Minibinder design against a Wphvirus ssDNA binding protein

Target, the Wphvirus ssDNA binding protein: MDKLISVVSNGEHGADKDKLNVEYYGNEDRVKFTVIEDIGNTFPYEKSTKLSYKQLEKFIYKLTKTTEKFREKLDDDTVSNGYISVKERFVKKNSRASLSVWASGGEIGIAVNPDNATCAVMFMTVDKAEDLTMQLIELAELLEGGN

Starting binder: MEELRKLLSKIENAKITINEDEKGNYIVIIDLSKLDIPIRQKIKRLQDIQELVIKELKKSGEFEWYAEQGPDDVIFHLEKIN

In silico complex, binder last:
């Protein structure tokens, strides 16, 4: 059974439709992360990268640490300390991609840097990031060698 | 690398850090943290800078590379092609 997780940005602009989609197709054994920037564009701008199960686990760990650190610092003046990126690679023959997560400016940011192209970025509240984390954990459990 | 350094030198209001290792690999940090504008505008500017840097990296073919976008910086990891 295919799985889709979708997070819509809160946006600082009234029509912010930026989103993150996480897609699993059972026969590919890969999870596709797509960041879609739709603010102020006539055509939506989107970038994606695929993670293996192991890379998904690493991203979940980094997202968890970022959101925990951010939650701990909400009543502190230093909100940007959760900057983390996924270091595991999606190997294309000539280049690597990355999936980054950080906390800054009161928000959790996620960026996809695909192979050979400029990134796409979206932002979410810490509440949405925590919900995303729980959904990704459920997805990872589904992938853990047999559902 | 010479052309990339020229390109980077033209970027205003950015702290550019270029670290080279003994194998000719580089870490290039383009940091806008001192620019007093909203984070979304910093991101947009960093995306524009990435377009220019990526164009140069593709032109030279000297490195395999990947980038990491942060809230007010982007880090390029350049690995020399042997």
């Amino acid at each position: 059974m295919d799985k889709l997780i979708s997070v819509v940005s809160n946006g600082e602009h009234g029509a912010d439709k930026d989103k993150l989609n996480v897609e699993y197709y059972g026969n590919e054994d890969r999870v596709k992360f797509t960041v879609i920037e739709d603010i102020g564009n006539t055509f939506p701008y989107e970038k994606s990268t695929k993670l293996s199960y192991k890379q998904l686990e690493k991203f979940i760990y980094k997202l968890t640490k970022t959101t925990e650190k951010f939650r701990e610092k909400l009543d502190d003046d230093t909100v940007s300390n959760g900057y983390i990126s996924v270091k595991e690679r999606f190997v294309k023959k000539n280049s690597r991609a990355s999936l980054s997560v950080w906390a800054s400016g009161g928000e959790i940011g996620i960026a996809v840097n695909p192979d050979n192209a400029t990134c796409a970025v979206m932002f979410m509240t810490v509440d949405k990031a925590e919900d995303l984390t729980m959904q990704l954990i459920e997805l990872a459990e589904l992938l853990e060698g047999g559902n | 690398m010479e052309e990339l350094r020229k390109l980077l030198s033209k970027i205003e209001n950015a702290k550019i850090t270029i670290n080279e290792d003994e194998k000719g690999n580089y870490i290039v940090i383009i940091d806008l943290s001192k620019l007093d504008i909203p984070i979304r505008q910093k991101i947009k500017r960093l995306q524009d800078i990435q377009e220019l840097v990526i164009k140069e990296l593709k032109k030279s073919g000297e490195f395999e590379w990947y980038a990491e976008q942060g809230p007010d910086d982007v880090i390029f990891h350049l690995e020399k092609i042997n």

All structures and binding effects described here were predicted by computation, and none was measured in a laboratory.

1. The first candidate combined Q50Y, W65E and Q69F and came out far behind the starting binder in the prediction. Binder Gln50, in helix 2, had hydrogen-bonded to target Asn113 and the Cys119 backbone. In binder strand 3, Trp65 had rested against target Asn116, and Gln69 against Trp102, Ala111 and Cys119. The candidate had no reliable placement, so no single change could be blamed, and all were dropped.

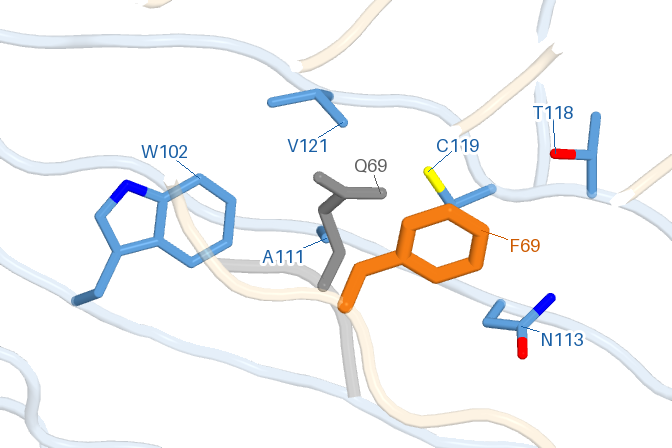
Q69F near target Trp102, Ala111 and Cys119, with the old side chain gray, the new one orange and target residues blue. In every panel, a dashed line is a polar contact in that particular model; a bond that most other predictions lack is treated as absent in the text.

2. P71K, in a binder loop, fell far behind in the prediction and was discarded. The proline had packed against target Trp102 and Ser104. Lysine added flexibility and charge, but with no dependable model of the complex, the contacts could not explain the loss.

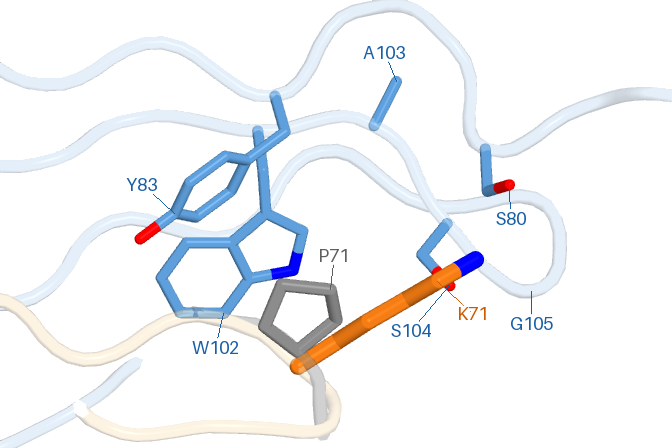
P71K, laid onto the earlier design's pose, near target Trp102 and Ser104.

3. With W65F, the candidate came out ahead in the prediction and became the parent sequence. Phenylalanine packed on target Asn116 as tryptophan had, and binder Ile54 now reached that residue too. The smaller ring may have let the binder settle more closely against this target loop.

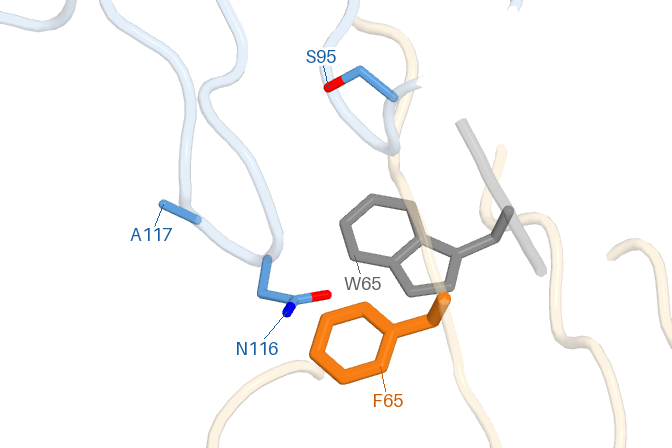
W65F beside target Ser95, Asn116 and Ala117.

4. I39P, Q47K and A67P together moved ahead in the prediction, giving a new parent sequence. In helix 2, binder Lys47 replaced glutamine's hydrogen bond to target Glu37 with a salt bridge and still bonded to the Cys119 backbone. Binder Pro39 touched target Gly105, whereas isoleucine had touched Ser104 and Phe123. Binder Pro67, lacking an amide hydrogen, gave up a backbone bond to target Ser98 but packed on Cys119. The charge pairing plausibly helped, although no change was tested alone.

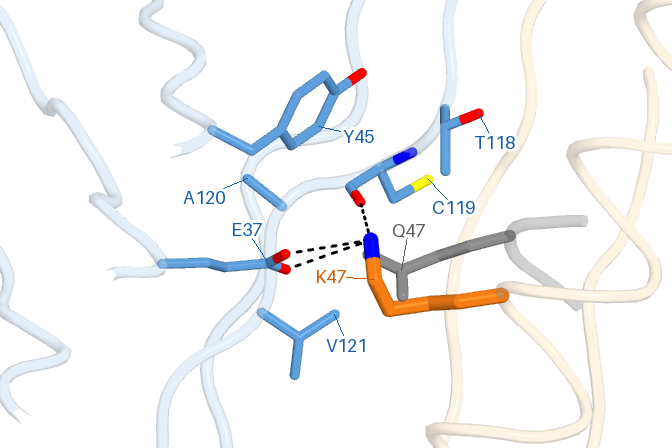
Q47K with target Glu37, Thr118, Cys119 and Val121.

5. The candidate carrying P39N, Q50N and E68K came out behind in the prediction and was set aside. Binder Asn39 touched target Ser104 instead of Gly105. Binder Asn50, one carbon shorter than glutamine, lost hold of target Thr118 and Cys119, and neighboring Glu51 also let go of Thr118. In strand 3, binder Lys68 traded a salt bridge with target Arg89 for hydrogen bonds to Ser98 and the Arg96 backbone, which apparently did not offset the losses.

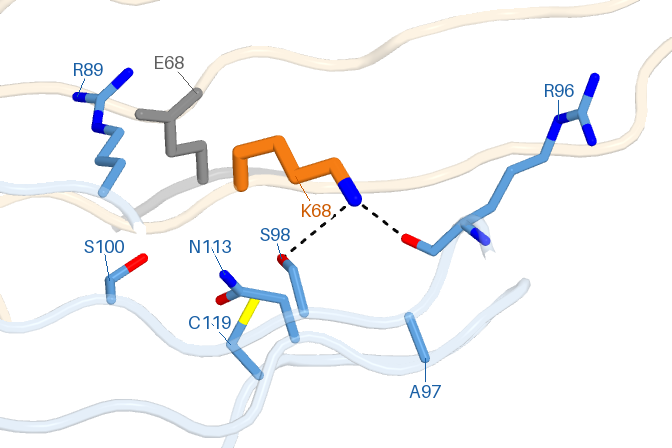
E68K among target Arg89, Arg96 and Ser98.

6. F65Y finished level with the parent sequence in the prediction, so phenylalanine stayed. Binder Tyr65 kept the packing and both main-chain hydrogen bonds with target Asn116, and added a bond to that residue's backbone. The hydroxyl may have gained little because it also had to give up bonds to water.

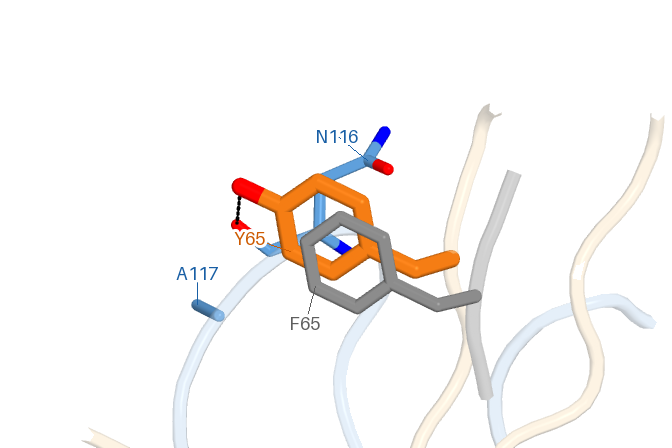
F65Y next to target Asn116 and Ala117.

7. Pairing R40K with Q50L put the candidate far behind in the prediction, and neither was kept. Binder Arg40, in helix 2, had formed salt bridges with target Asp16 and Glu107 and lain against Phe123. Lysine held no lasting contact, suggesting that charge alone could not replace arginine's broad, flat guanidinium group. Binder Leu50, with no amide to bond to the target Cys119 backbone, only grazed that loop, and binder Glu51 again lost target Thr118.

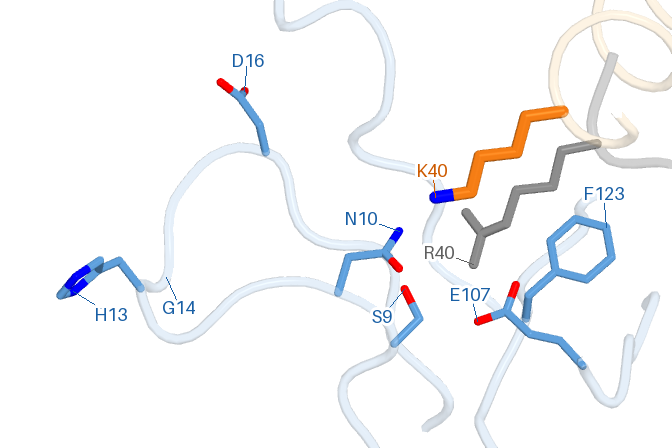
R40K with target Asp16, Glu107 and Phe123.

8. Q50F and P71I came out far behind in the prediction and were rejected. They put hydrophobic side chains where binder Gln50 had bonded to the target Cys119 backbone and binder Pro71 had met target Trp102. Losing that hydrogen bond may have mattered, but the complex was too uncertain to separate the changes.

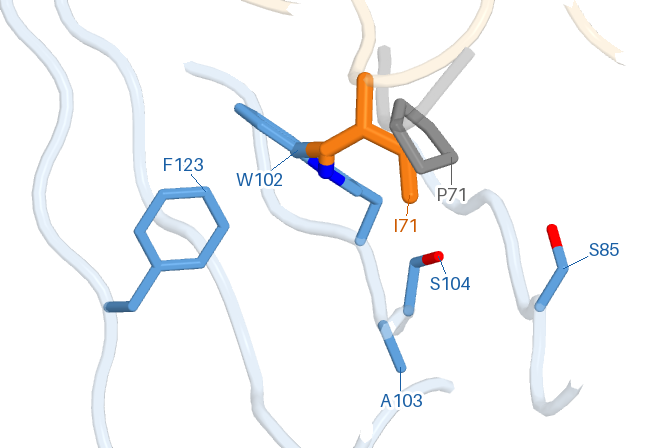
P71I near target Ser85, Trp102 and Ser104.

9. E79F, in binder strand 4, left the prediction essentially unchanged and was not adopted. The glutamate had formed a salt bridge with target Arg96, while phenylalanine found no stable partner. Binder Glu64 also lost its hydrogen bond to target Asn116. Both interactions therefore seemed to contribute little.

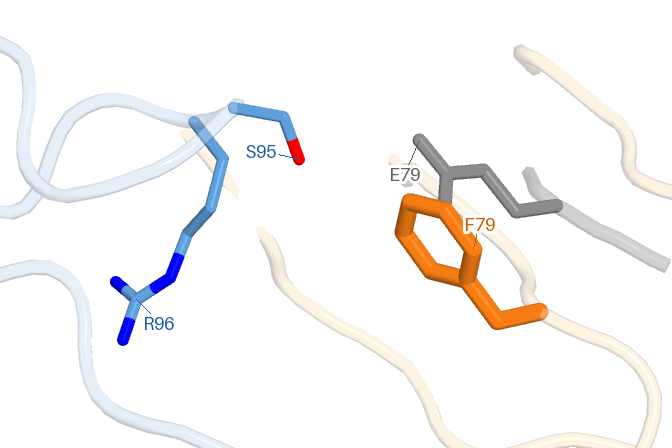
E79F near target Ser95 and Arg96.

10. A candidate with E51L, F65E and P71R landed far behind the parent sequence in the prediction and went no further. The changes removed the binder Glu51 side chain that bonded to target Thr118, the ring packed on target Asn116 and the proline against target Trp102. No trustworthy arrangement emerged to show which loss mattered.

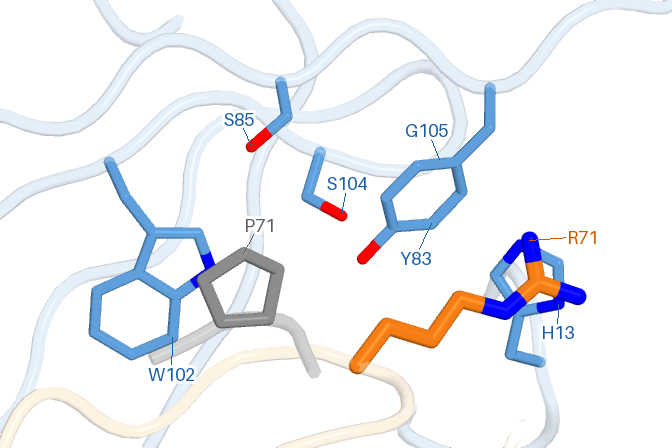
P71R near target Tyr83, Trp102 and Ser104.

11. R40E, K47R and Q50L also came out far behind in the prediction and were dropped. Binder Glu40 put a negative charge where arginine had paired with target Asp16 and Glu107, probably inviting repulsion. Binder Arg47 kept the charge suited to target Glu37, but Leu50 removed the amide that bonded to the target Cys119 backbone. The binder could not be placed reliably, so arginine at 47 could not be judged separately.

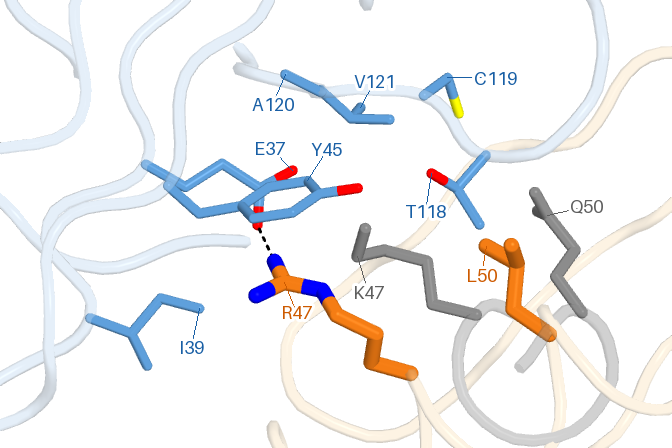
K47R and Q50L near target Glu37, Thr118 and Cys119.

12. The prediction put F65N, E68K and Q69M, all in strand 3, far behind, and the parent sequence stood. The binder shifted, Asn65 lost target Asn116, and Lys68 only brushed target Arg89, now a like charge. Binder Gln69 had packed among target Trp102, Ala111, Cys119 and Val121 while its backbone bonded to Ser100 and Asn113, and methionine kept none of this. The strand seemed to have lost its grip at several points at once.

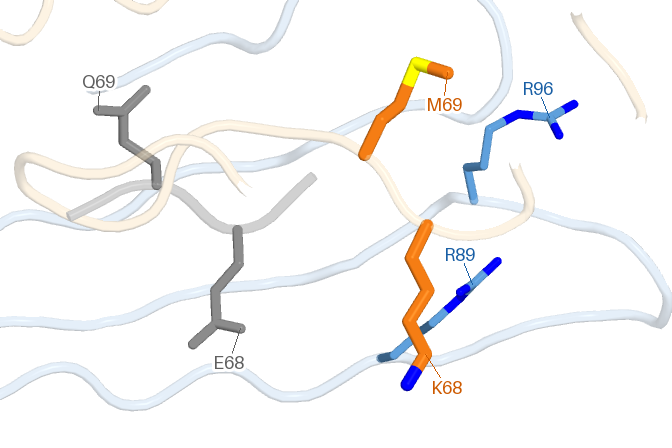
Q69M and E68K with target Arg89 and Arg96, the old binder laid onto the new pose.

13. I43A and E51L, both in helix 2, came out even in the prediction and were not carried forward. Binder Ile43 had covered target Trp102, Val121 and Phe123, whereas alanine reached only Phe123. Binder Leu51 still packed on target Thr118, without the hydrogen bond. Binder Gln69 lost some packing too, but new contacts from binder Arg40 to target Ser9 and from Lys47 to target Thr118 may have compensated.

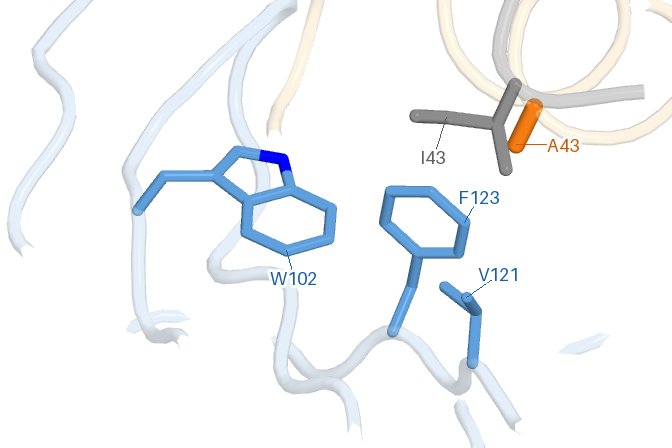
I43A facing target Trp102, Val121 and Phe123.

14. Y66M, in strand 3, was neither ahead nor behind in the prediction, and tyrosine was retained. Methionine lay against target Arg96 and Asp115 just as tyrosine had, suggesting that this surface did not require an aromatic ring.

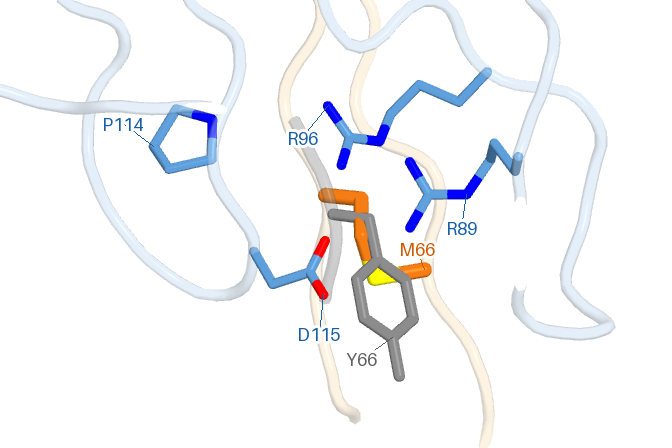
Y66M beside target Arg96 and Asp115.

15. Combining E64D with P71K brought the candidate out ahead in the prediction, and it became the parent sequence. Binder Asp64, in strand 3, lost glutamate's hydrogen bond to target Asn116. Binder Lys71 kept proline's contact with target Trp102, added Ser85, Val86 and Ser104, and hydrogen-bonded to Glu88 through its backbone, which proline could not do as a donor. Binder Tyr66 also gained target Asn94. The lysine's wider reach plausibly helped, but P71K alone had fallen far behind in candidate 2, so any benefit apparently depended on Asp64 or the changes adopted in between.

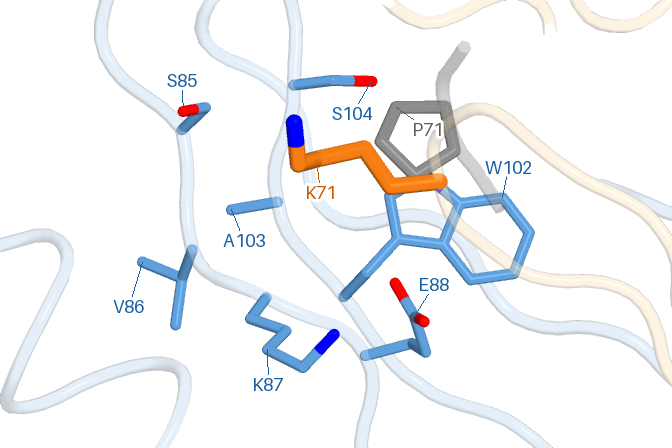
P71K among target Ser85, Val86, Glu88, Trp102 and Ser104.

16. P39V, I43H and P67Y came out far behind in the prediction and were discarded. Binder Tyr67 bonded to the target backbone at Pro114, Ala117 and Cys119, where proline had simply packed on Cys119. However, the binder shifted: Val39 moved to target His13 and Phe123, His43 lacked isoleucine's contact with target Val121, and Arg40 lost both salt bridges. The bulkier residues may have gained local contacts at the expense of the overall fit.

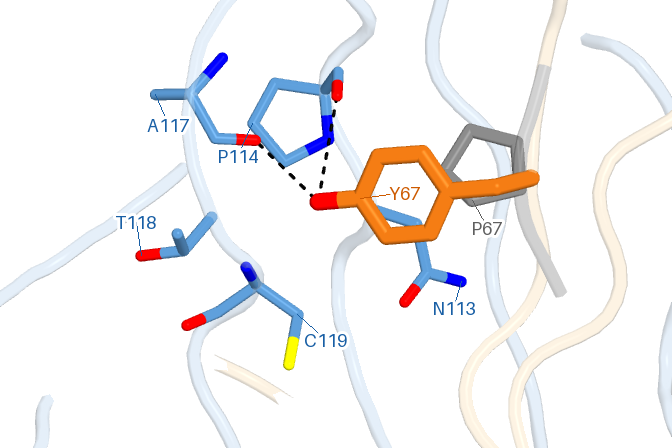
P67Y with target Pro114, Ala117 and Cys119, the old binder laid onto the new pose.

17. With R40K and D64M, the candidate trailed far behind in the prediction, so the parent sequence remained. Binder Asp64 had made only marginal contact, while Arg40 had engaged target Asp16, Glu107, Phe123 and the Asn10 backbone. Losing arginine was the likelier cause, consistent with candidate 7, though no credible complex was obtained to confirm it.

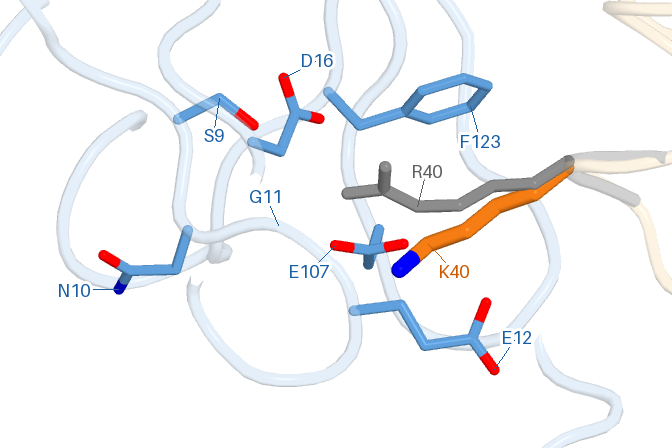
R40K, laid onto the earlier design's pose, near target Asn10, Asp16, Glu107 and Phe123.

18. Q50W with G70Q came out far behind in the prediction and was not kept. Tryptophan put a large ring where binder Gln50 had fitted against target Thr118 and Cys119. Gly70, in a binder loop, had only skimmed target Glu88 and Trp102. Crowding at either site was possible, but the binder's position was too uncertain to tell.

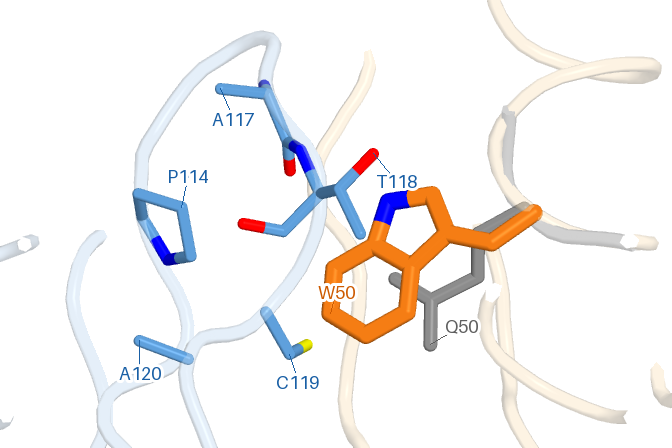
Q50W, laid onto the earlier design's pose, near target Thr118 and Cys119.

Candidate 15 was the best overall. It carried I39P, Q47K, E64D, W65F, A67P and P71K, had a confidently modelled interface, and came out far ahead of the starting binder in the prediction.

Final binder: MEELRKLLSKIENAKITINEDEKGNYIVIIDLSKLDIPPRQKIKRLKDIQELVIKELKKSGEFDFYPEQGKDDVIFHLEKIN

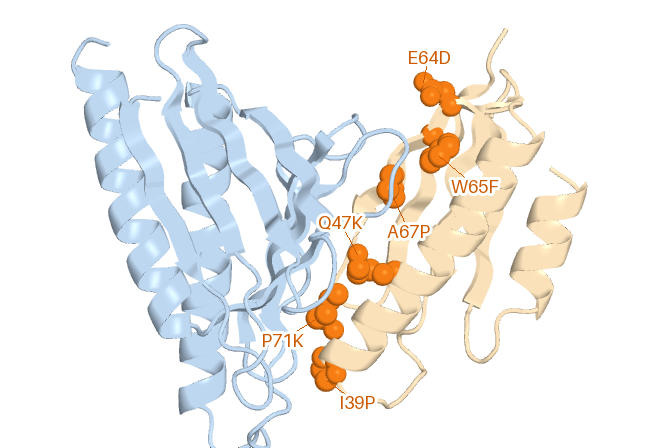
The whole final complex, with the target pale blue, the binder pale orange and side chains that differ from the start as orange spheres.

The predictions favored a binder that held this target through helix 2, strand 3 and the following loop. On the helix, they favored arginine at 40 for target Asp16, Glu107 and Phe123, lysine at 47 for target Glu37, and glutamine at 50 for the target Cys119 backbone. Every candidate that replaced binder Arg40 or Gln50 fell behind, although each also carried other changes. Binder Ile43 covered the target's hydrophobic Trp102, Val121 and Phe123, and Ile54 packed on target Ala117 and Thr118.

Along the strand, the predictions favored phenylalanine or tyrosine at 65 against target Asn116 and glutamine at 69 beside target Trp102. Compact prolines at binder positions 39 and 67 and lysine at 71 were favored only in combination with other changes. Binder positions 66 and 79 tolerated the substitutions tried, as did 43 and 51 when changed together to alanine and leucine. The predictions argued against lysine or glutamate at 40, shorter, hydrophobic or aromatic residues at 50, and polar, non-aromatic residues at 65, and they did not reward extra hydrogen bonds that came with a displaced binder.